The starting design was an 87-residue minibinder that laid the edge of its β-sheet against a strand of its target, the gamma-butyrobetaine hydroxylase-like N-terminal domain-containing protein of Pirellula sp. SH-Sr6A.

Target sequence: MMHRPKSLKLSPRRSLEIEWDDGAVLDYPFRHLRDACPCATCKEKKRASDGKPANPLAILAPSETVPLSVAEVRPVGNYAYNIGFSDGHSSGLFTIEYLRQIGKPMPPP

Starting design: GRFRAELDGKYFDVEAESKKMSDKRLIRIARKAIRRFKEEIRKYLKKGKLSVRIVVDDDNEVIMQIIVKTGDEIEYFNFNVPLSELD

Predicted starting complex, target first:
């Protein structure tokens, strides 16, 4: 059974909120969405870094010091959204099924 | 193509996109999509500042995305119809 979005909202909490047709409301912090981008380049970066411990001494790149935002939520057919990010990355095709899988519970009030 | 539409004395921007269709035909289809979903547009026109994106995809679907800005929030509502119903 595949659920479909009723609405998508870009909130001031720097998250995407999706209300689904089964009544669920799921939260997608912009950083989570960016880290979960399914494009080939992002999959290759994850595969290359998989299993490595985080470097606690890492120096943030300039693009990592600016808050991430979503610039665009463009429909692709009836099955996906192309989501454009403020760091210039816009090649991710987030299928509706994938968005349902990676959604987080809404934070408490 | 881009144009401005009017409903109930209010104007809103429309952006229509297609890879295969002439701009003239695309705008005609976009205007028909707006008429097809005018009650949905009217509902959301009251909610905030509205614009509309229309995409004609390769599978002959017409997707109308209503985009509503209210303060610091932006909401998206999608409506689909086969191209054959509009052309």
């Amino acid at each position: 059974m595949m659920h479909r979005p009723k609405s998508l909202k870009l909130s001031p909490r720097r998250s995407l909120e999706i209300e689904w047709d089964d009544g669920a409301v799921l939260d997608y912090p912009f950083r989570h969405l960016r880290d979960a981008c399914p494009c080939a380049t992002c999959k290759e970066k994850k595969r290359a870094s998989d299993g490595k411990p985080a470097n606690p001494l890492a120096i943030l790149a300039p693009s990592e010091t600016v808050p991430l935002s979503v610039a665009e939520v463009r429909p692709v057919g009836n099955y996906a959204y192309n989501i454009g990010f403020s760091d210039g990355h816009s090649s991710g095709l987030f299928t509706i099924e994938y968005l349902r899988q990676i959604g987080k519970p809404m934070p408490p009030p | 193509g881009r144009f401005r539409a009017e409903l109930d004395g209010k104007y809103f921007d429309v952006e229509a996109e297609s890879k295969k269709m002439s701009d003239k035909r695309l705008i005609r289809i976009a205007r028909k999509a707006i008429r097809r979903f005018k009650e949905e547009i009217r509902k959301y026109l009251k909610k905030g500042k509205l614009s509309v994106r229309i995409v004609v995809d390769d599978d002959n679907e017409v997707i109308m995305q209503i985009i509503v800005k209210t303060g610091d929030e932006i909401e998206y509502f999608n409506f689909n119809v086969p191209l054959s119903e509009l052309d």

The binder's fifth strand paired with the target through backbone hydrogen bonds, from I74 to target L10 and from Y76 to target L8. Neighbouring strands covered the target's E72 to G77 segment, where binder R53 and E17 formed salt bridges with target E72 and R74, respectively. All structures and outcomes were computed rather than measured, each effect being judged by comparing predicted interfaces. Every mutant was made from the best design so far, called the current lead.

## Mutant 1: Q65L

Q65L scored below the starting design. Leucine still rested on target P75 but could not reproduce glutamine's hydrogen bond to the backbone of target V73, and binder N78 stopped packing against target Y81. Giving up that bond with nothing in return probably explained the decline.

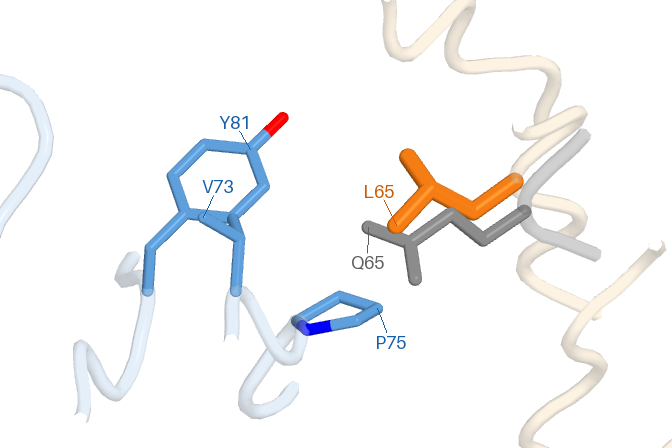
Q65L beside target V73, P75 and Y81, with the old side chain in gray, the new one in orange and target residues in blue. In every panel, a dashed line is a polar contact in that particular model; the description keeps to bonds found in a majority of the models.

## Mutant 2: I63V

I63V came out ahead in the prediction and became the current lead. This fourth-strand position lay against target P75 and G77 before and after the edit. The smaller valine may have fitted more comfortably, although the contacts did not reveal why.

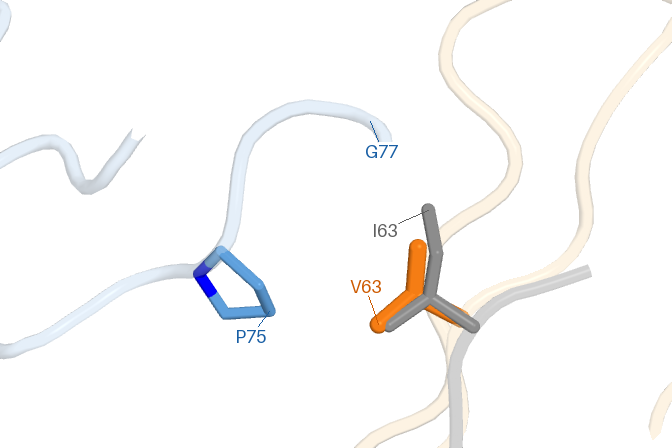
I63V with target P75 and G77.

## Mutant 3: N80R

With N80R, the design scored far below the current lead. The fifth-strand asparagine had only grazed target G77 and N78. Arginine packed against target N78 but brought its positive charge near target R4, while binder V63 lost contact with G77. Repulsion between the arginines was a likely cause.

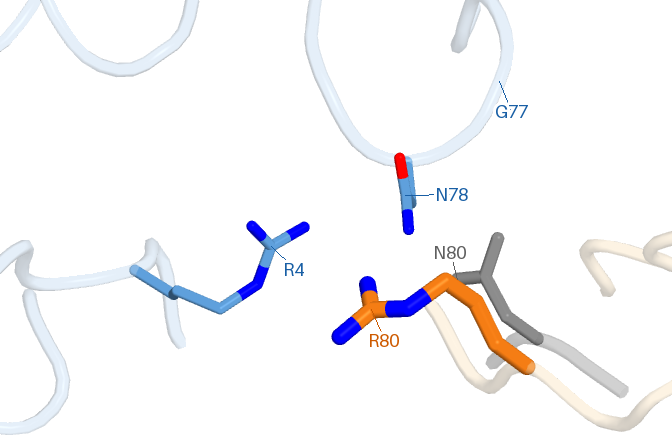
N80R with target R4, G77 and N78.

## Mutant 4: E17R and I74V

Together, E17R and I74V came out far behind in the prediction. On the second strand, arginine replaced a salt bridge to target R74 with contact between like charges, and binder V63 parted from target G77. Valine preserved the backbone bond and packing with target L10. The charge reversal looked more disruptive, but the two effects could not be separated.

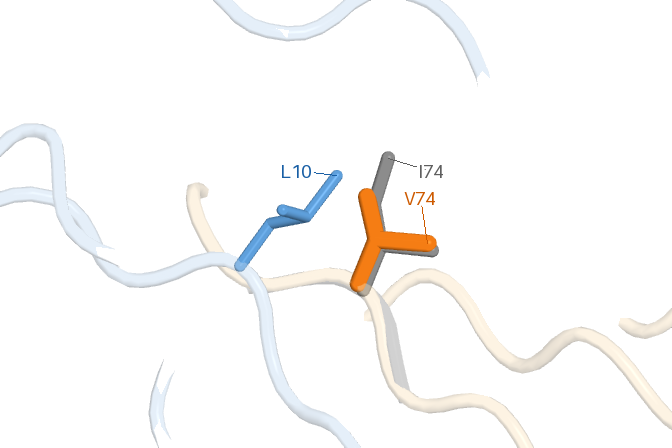
I74V beside target L10.

## Mutant 5: R53H and E73Y

The pair R53H and E73Y scored far below the current lead. On the third strand, R53 had engaged both target E72 and the backbone of V73, whereas the shorter histidine made no lasting contact. Tyrosine kept E73's packing against target K9 and P12 and added S11, but forfeited the salt bridge to K9. Either loss of a charge pair could have contributed.

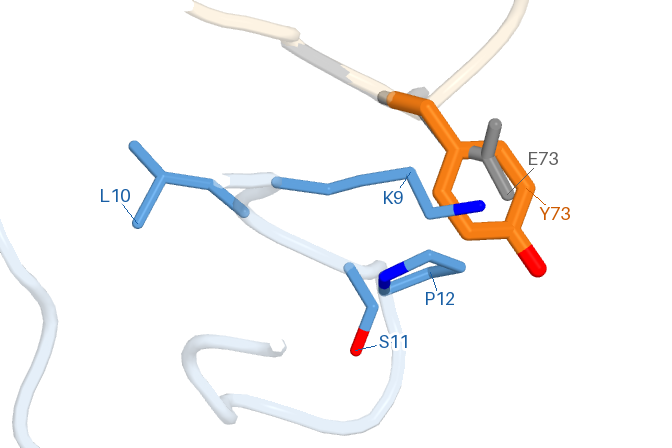
E73Y along target K9 to P12.

## Mutant 6: I74T

I74T scored about level with the current lead and was not kept. Threonine, like isoleucine, lay against target L10 and maintained the backbone hydrogen bond to it. Because this pairing used main-chain atoms, it could apparently tolerate a smaller, more polar β-branched side chain.

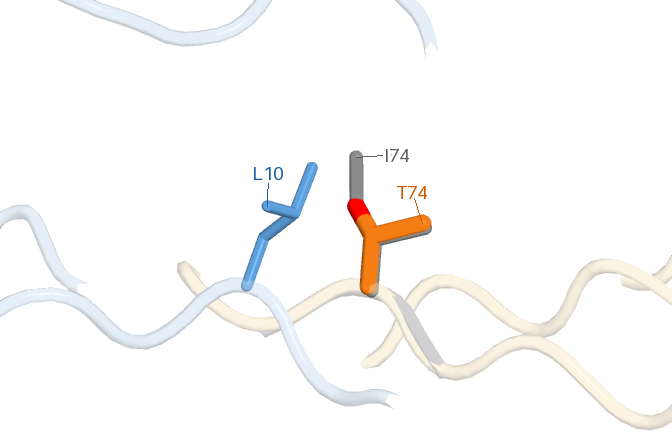
I74T beside target L10.

## Mutant 7: E73Y and E75F

Combining E73Y with E75F left the design behind in the prediction. Tyrosine again exchanged the salt bridge with target K9 for contact with S11, and phenylalanine lay against K9 as E75 had. Two acidic neighbours may have suited that lysine better than two aromatic rings, though neither edit was tested alone.

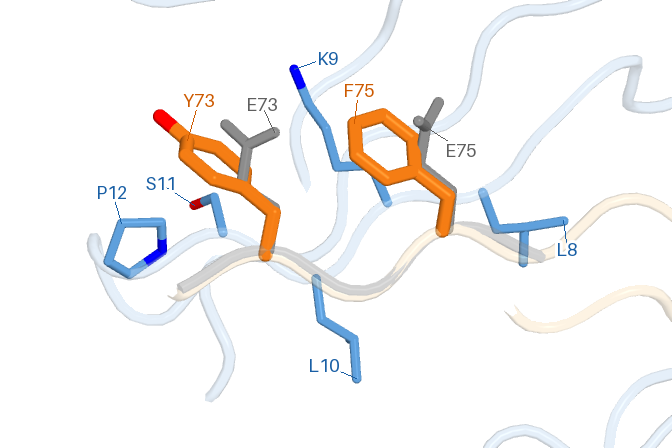
E73Y and E75F along target L8 to P12.

## Mutant 8: E17S and E73R

The mutant carrying E17S and E73R scored far below the current lead. Serine lost the salt bridge to target R74, which paired with binder E15 instead, and binder V63 left target G77. Arginine at 73 still touched target K9 and P12, but turned attraction to the lysine into repulsion, plausibly part of the combined penalty.

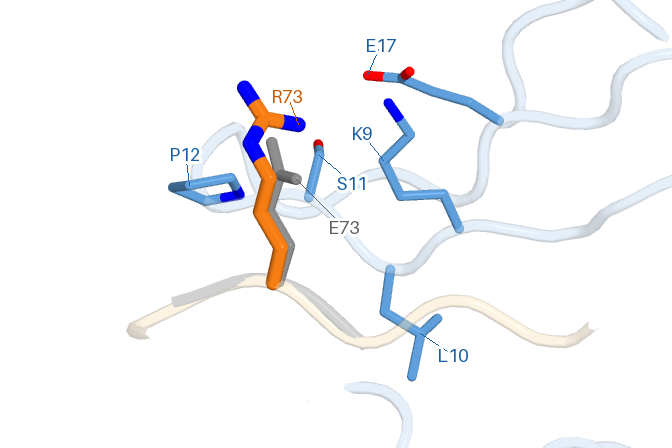
E73R with target K9 to P12 and the target's own E17.

## Mutant 9: E61T and N78L

E61T with N78L came out far behind in the prediction. Binder E61 had only brushed target N78, and threonine made no steady contact. The binder's own N78, on the fifth strand, had packed against and hydrogen-bonded to target Y81, whereas leucine touched P75 instead. Losing that polar link seemed the likelier cause, although it was not isolated.

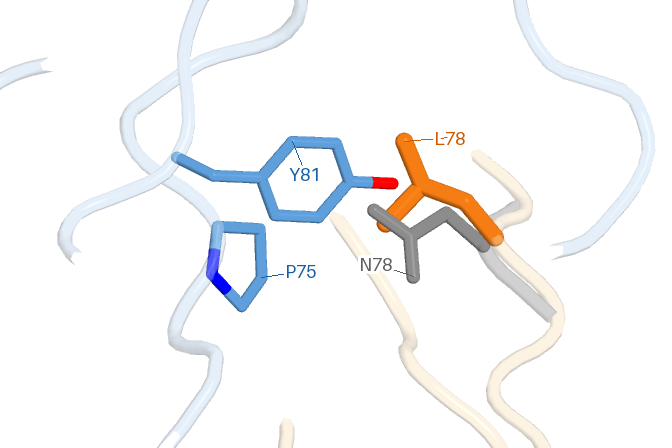
Binder edit N78L with target P75 and Y81.

## Mutant 10: D57S

On its own, D57S scored far below the current lead. The third-strand aspartate had formed a salt bridge with target R74, while serine merely skimmed G77. New packing between binder R53 and target R74 did not compensate, suggesting that a carboxylate was valuable opposite this part of the target.

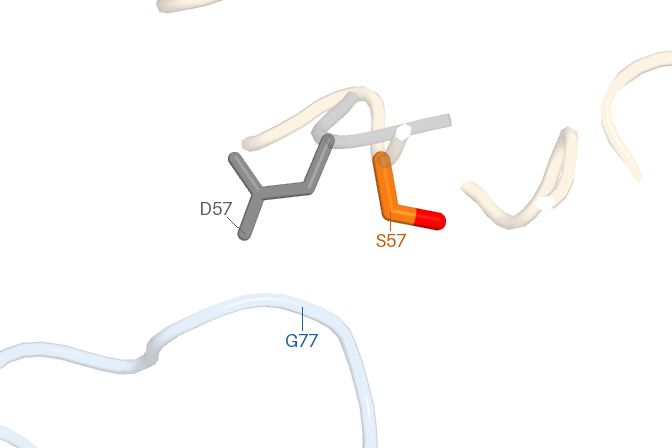
D57S near target G77, with the old binder laid onto the new pose.

## Mutant 11: E15R and N80Y

E15R and N80Y together scored above the current lead, and both were carried forward alongside I63V. Position 15, on the second strand, went from no steady contact to a glancing one with target E72. Tyrosine packed against target N78 without the charge that arginine had placed near R4. Binder E61 also gained a hydrogen bond to target N78, and binder R53 settled against R74. Fuller coverage of the target loop may have helped, but neither edit could be credited alone.

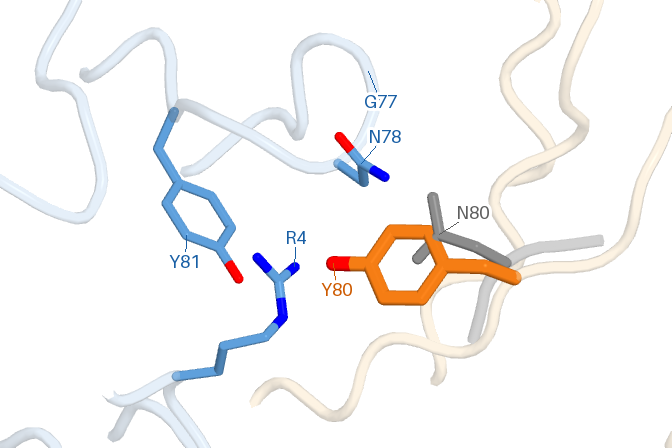
N80Y with target R4, G77, N78 and Y81.

## Mutant 12: I74M and F77Y

Introducing I74M and F77Y put the design behind in the prediction. Methionine retained the backbone bond and packing with target L10, and tyrosine lay on target S7 as phenylalanine had. The contacts therefore left this decline unexplained.

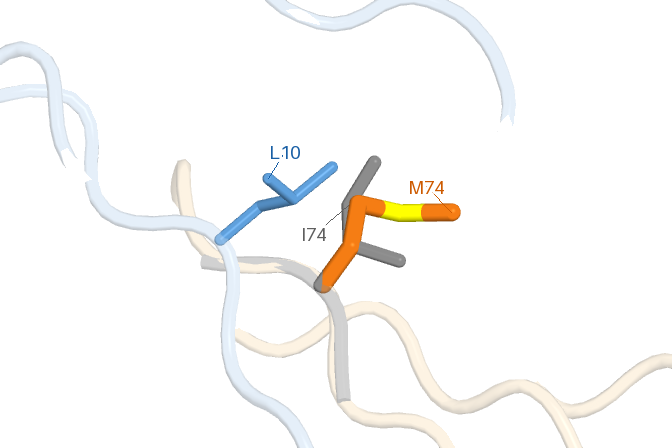
I74M beside target L10.

## Mutant 13: I74P

I74P scored far below the current lead. Proline still touched target L10, but it has no amide hydrogen, and the backbone bond disappeared. Further away, binder R53 lost its bond to target V73, and binder V55 and D57 moved from target R74 towards G77. Broken strand pairing probably unsettled the wider interface.

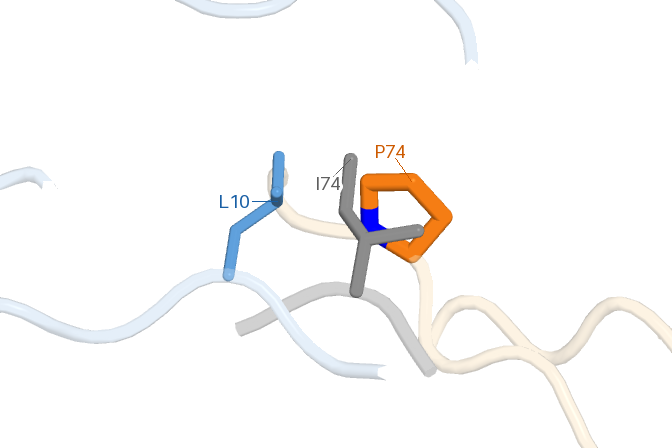
I74P beside target L10.

## Mutant 14: R53E and E61S

With R53E and E61S, the design came out behind in the prediction. Glutamate at 53 touched target P75 but lost arginine's links to E72, V73 and R74. Serine kept the hydrogen bond to target N78 without the packing. Target R74 also lost its salt bridge with binder D57 and lay near binder R15, so poorer charge matching was a plausible explanation for the pair.

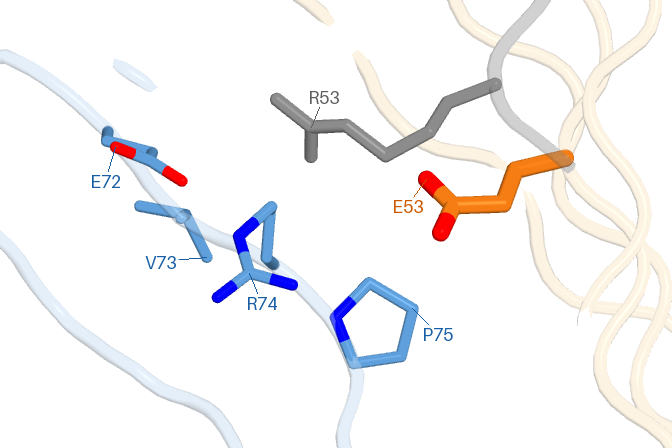
R53E with target E72 to P75.

## Mutant 15: E61R and Y76F

E61R and Y76F came out roughly even with the current lead and were not retained. Arginine stayed against target N78 without glutamate's hydrogen bond, and binder E73 lost contact with target P12. Phenylalanine preserved the backbone bond to target L8 and the packing against L8, L10 and V73, suggesting that this hydrophobic patch needed the ring more than the hydroxyl.

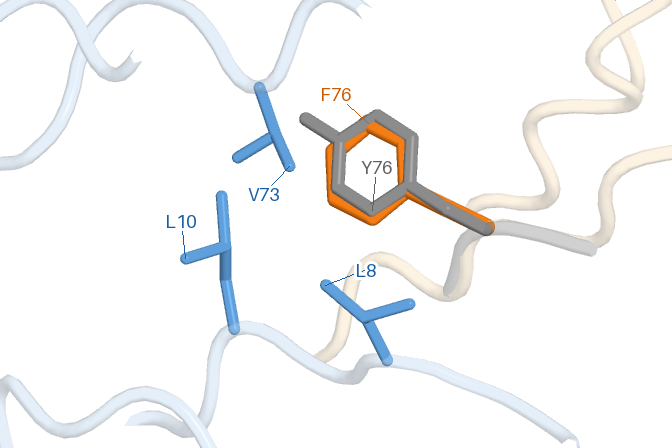
Y76F with target L8, L10 and V73.

## Mutant 16: E17K

E17K left the prediction essentially unchanged and was not adopted. Lysine made no steady contact, removing both the salt bridge to target R74 and a like-charge approach to target E72, effects that may have cancelled. Binder D57 also left R74, finding target G77 and the backbone of N78 instead. Neither salt bridge to R74 thus appeared essential in this background, a caution against blaming position 17 alone in the earlier pairs.

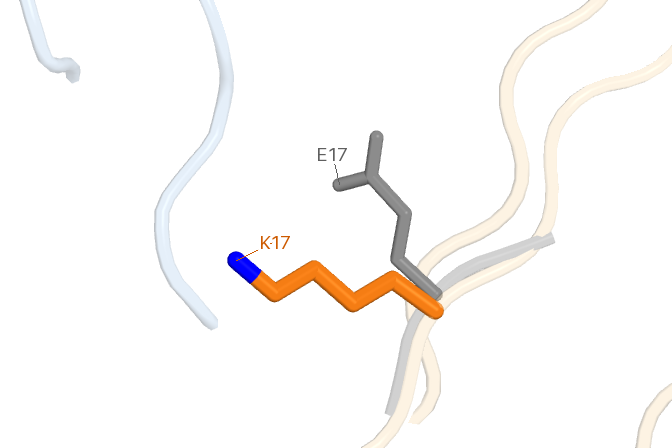
E17K, with the old binder laid onto the new pose and no target residue near enough to draw.

## Mutant 17: V63L and Y80W

V63L with Y80W scored on a par with the current lead, which stayed in place. Leucine kept contact with target P75 but not G77, and tryptophan lay against target R4 and P5 rather than N78. Binder V55 and D57 took over G77, while both salt bridges to target R74 disappeared. The gains and losses seemed to balance.

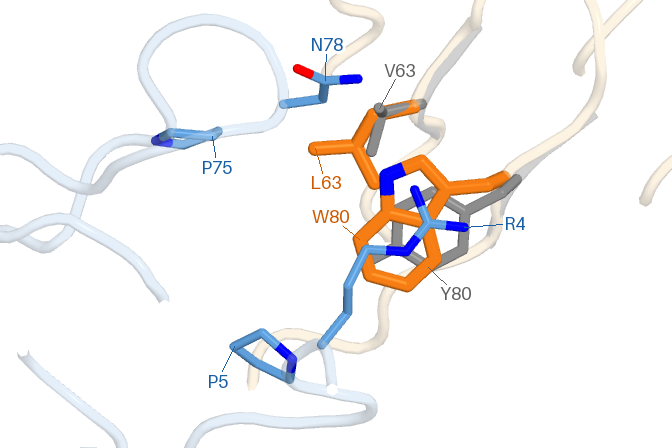
Y80W and V63L with target R4, P5, P75 and N78, the old binder laid onto the new pose.

## Mutant 18: Q65M

Q65M came out ahead in the prediction and was kept. Like leucine earlier, methionine gave up the hydrogen bond to target V73 and stayed on P75, but it also reached target Y81. Binder R53 and V55 joined it around P75, although R53 lost its own bond to V73 and neared the like charge of R74, which no longer paired with binder E17. The longer, unbranched side chain probably repaid the lost polar contacts with packing, though leucine had been tested in a different background.

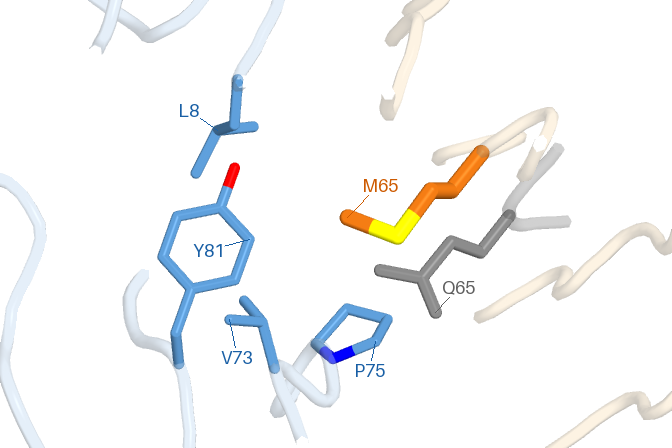
Q65M with target L8, V73, P75 and Y81.

## The resulting design and the target's preferences

The best design carried E15R, I63V, Q65M and N80Y. It scored far above the start, and its interface was predicted with confidence.

Final design: GRFRAELDGKYFDVRAESKKMSDKRLIRIARKAIRRFKEEIRKYLKKGKLSVRIVVDDDNEVVMMIIVKTGDEIEYFNFYVPLSELD

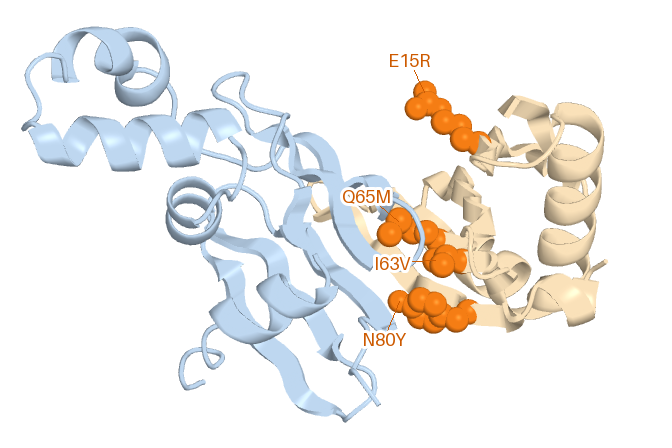
The whole final complex, with the target in pale blue, the binder in pale orange and side chains that differ from the start as orange spheres.

The predictions favoured an intact edge strand, with binder I74, Y76 and N78 pairing with the backbone of target L10, L8 and K6. Position 74 accepted isoleucine or threonine, 76 suited an aromatic ring, and asparagine at 78 supplied a hydrogen bond to target Y81. Beside this strand, the preferred residues were methionine at 65, against target P75 and Y81, and a compact valine at 63. An uncharged aromatic at 80 suited the surface near target R4 and P5, though it was only tested alongside other edits.

Among polar positions, the predictions favoured keeping aspartate at 57, which finally lay on target G77 and N78. Paired edits also pointed to arginine at 53, opposite target E72, and acidic residues near target K9. The changes to avoid were proline in the pairing strand, arginine at 80 beside target R4, serine at 57, and hydrophobic replacements that surrendered a hydrogen bond without extending the packing.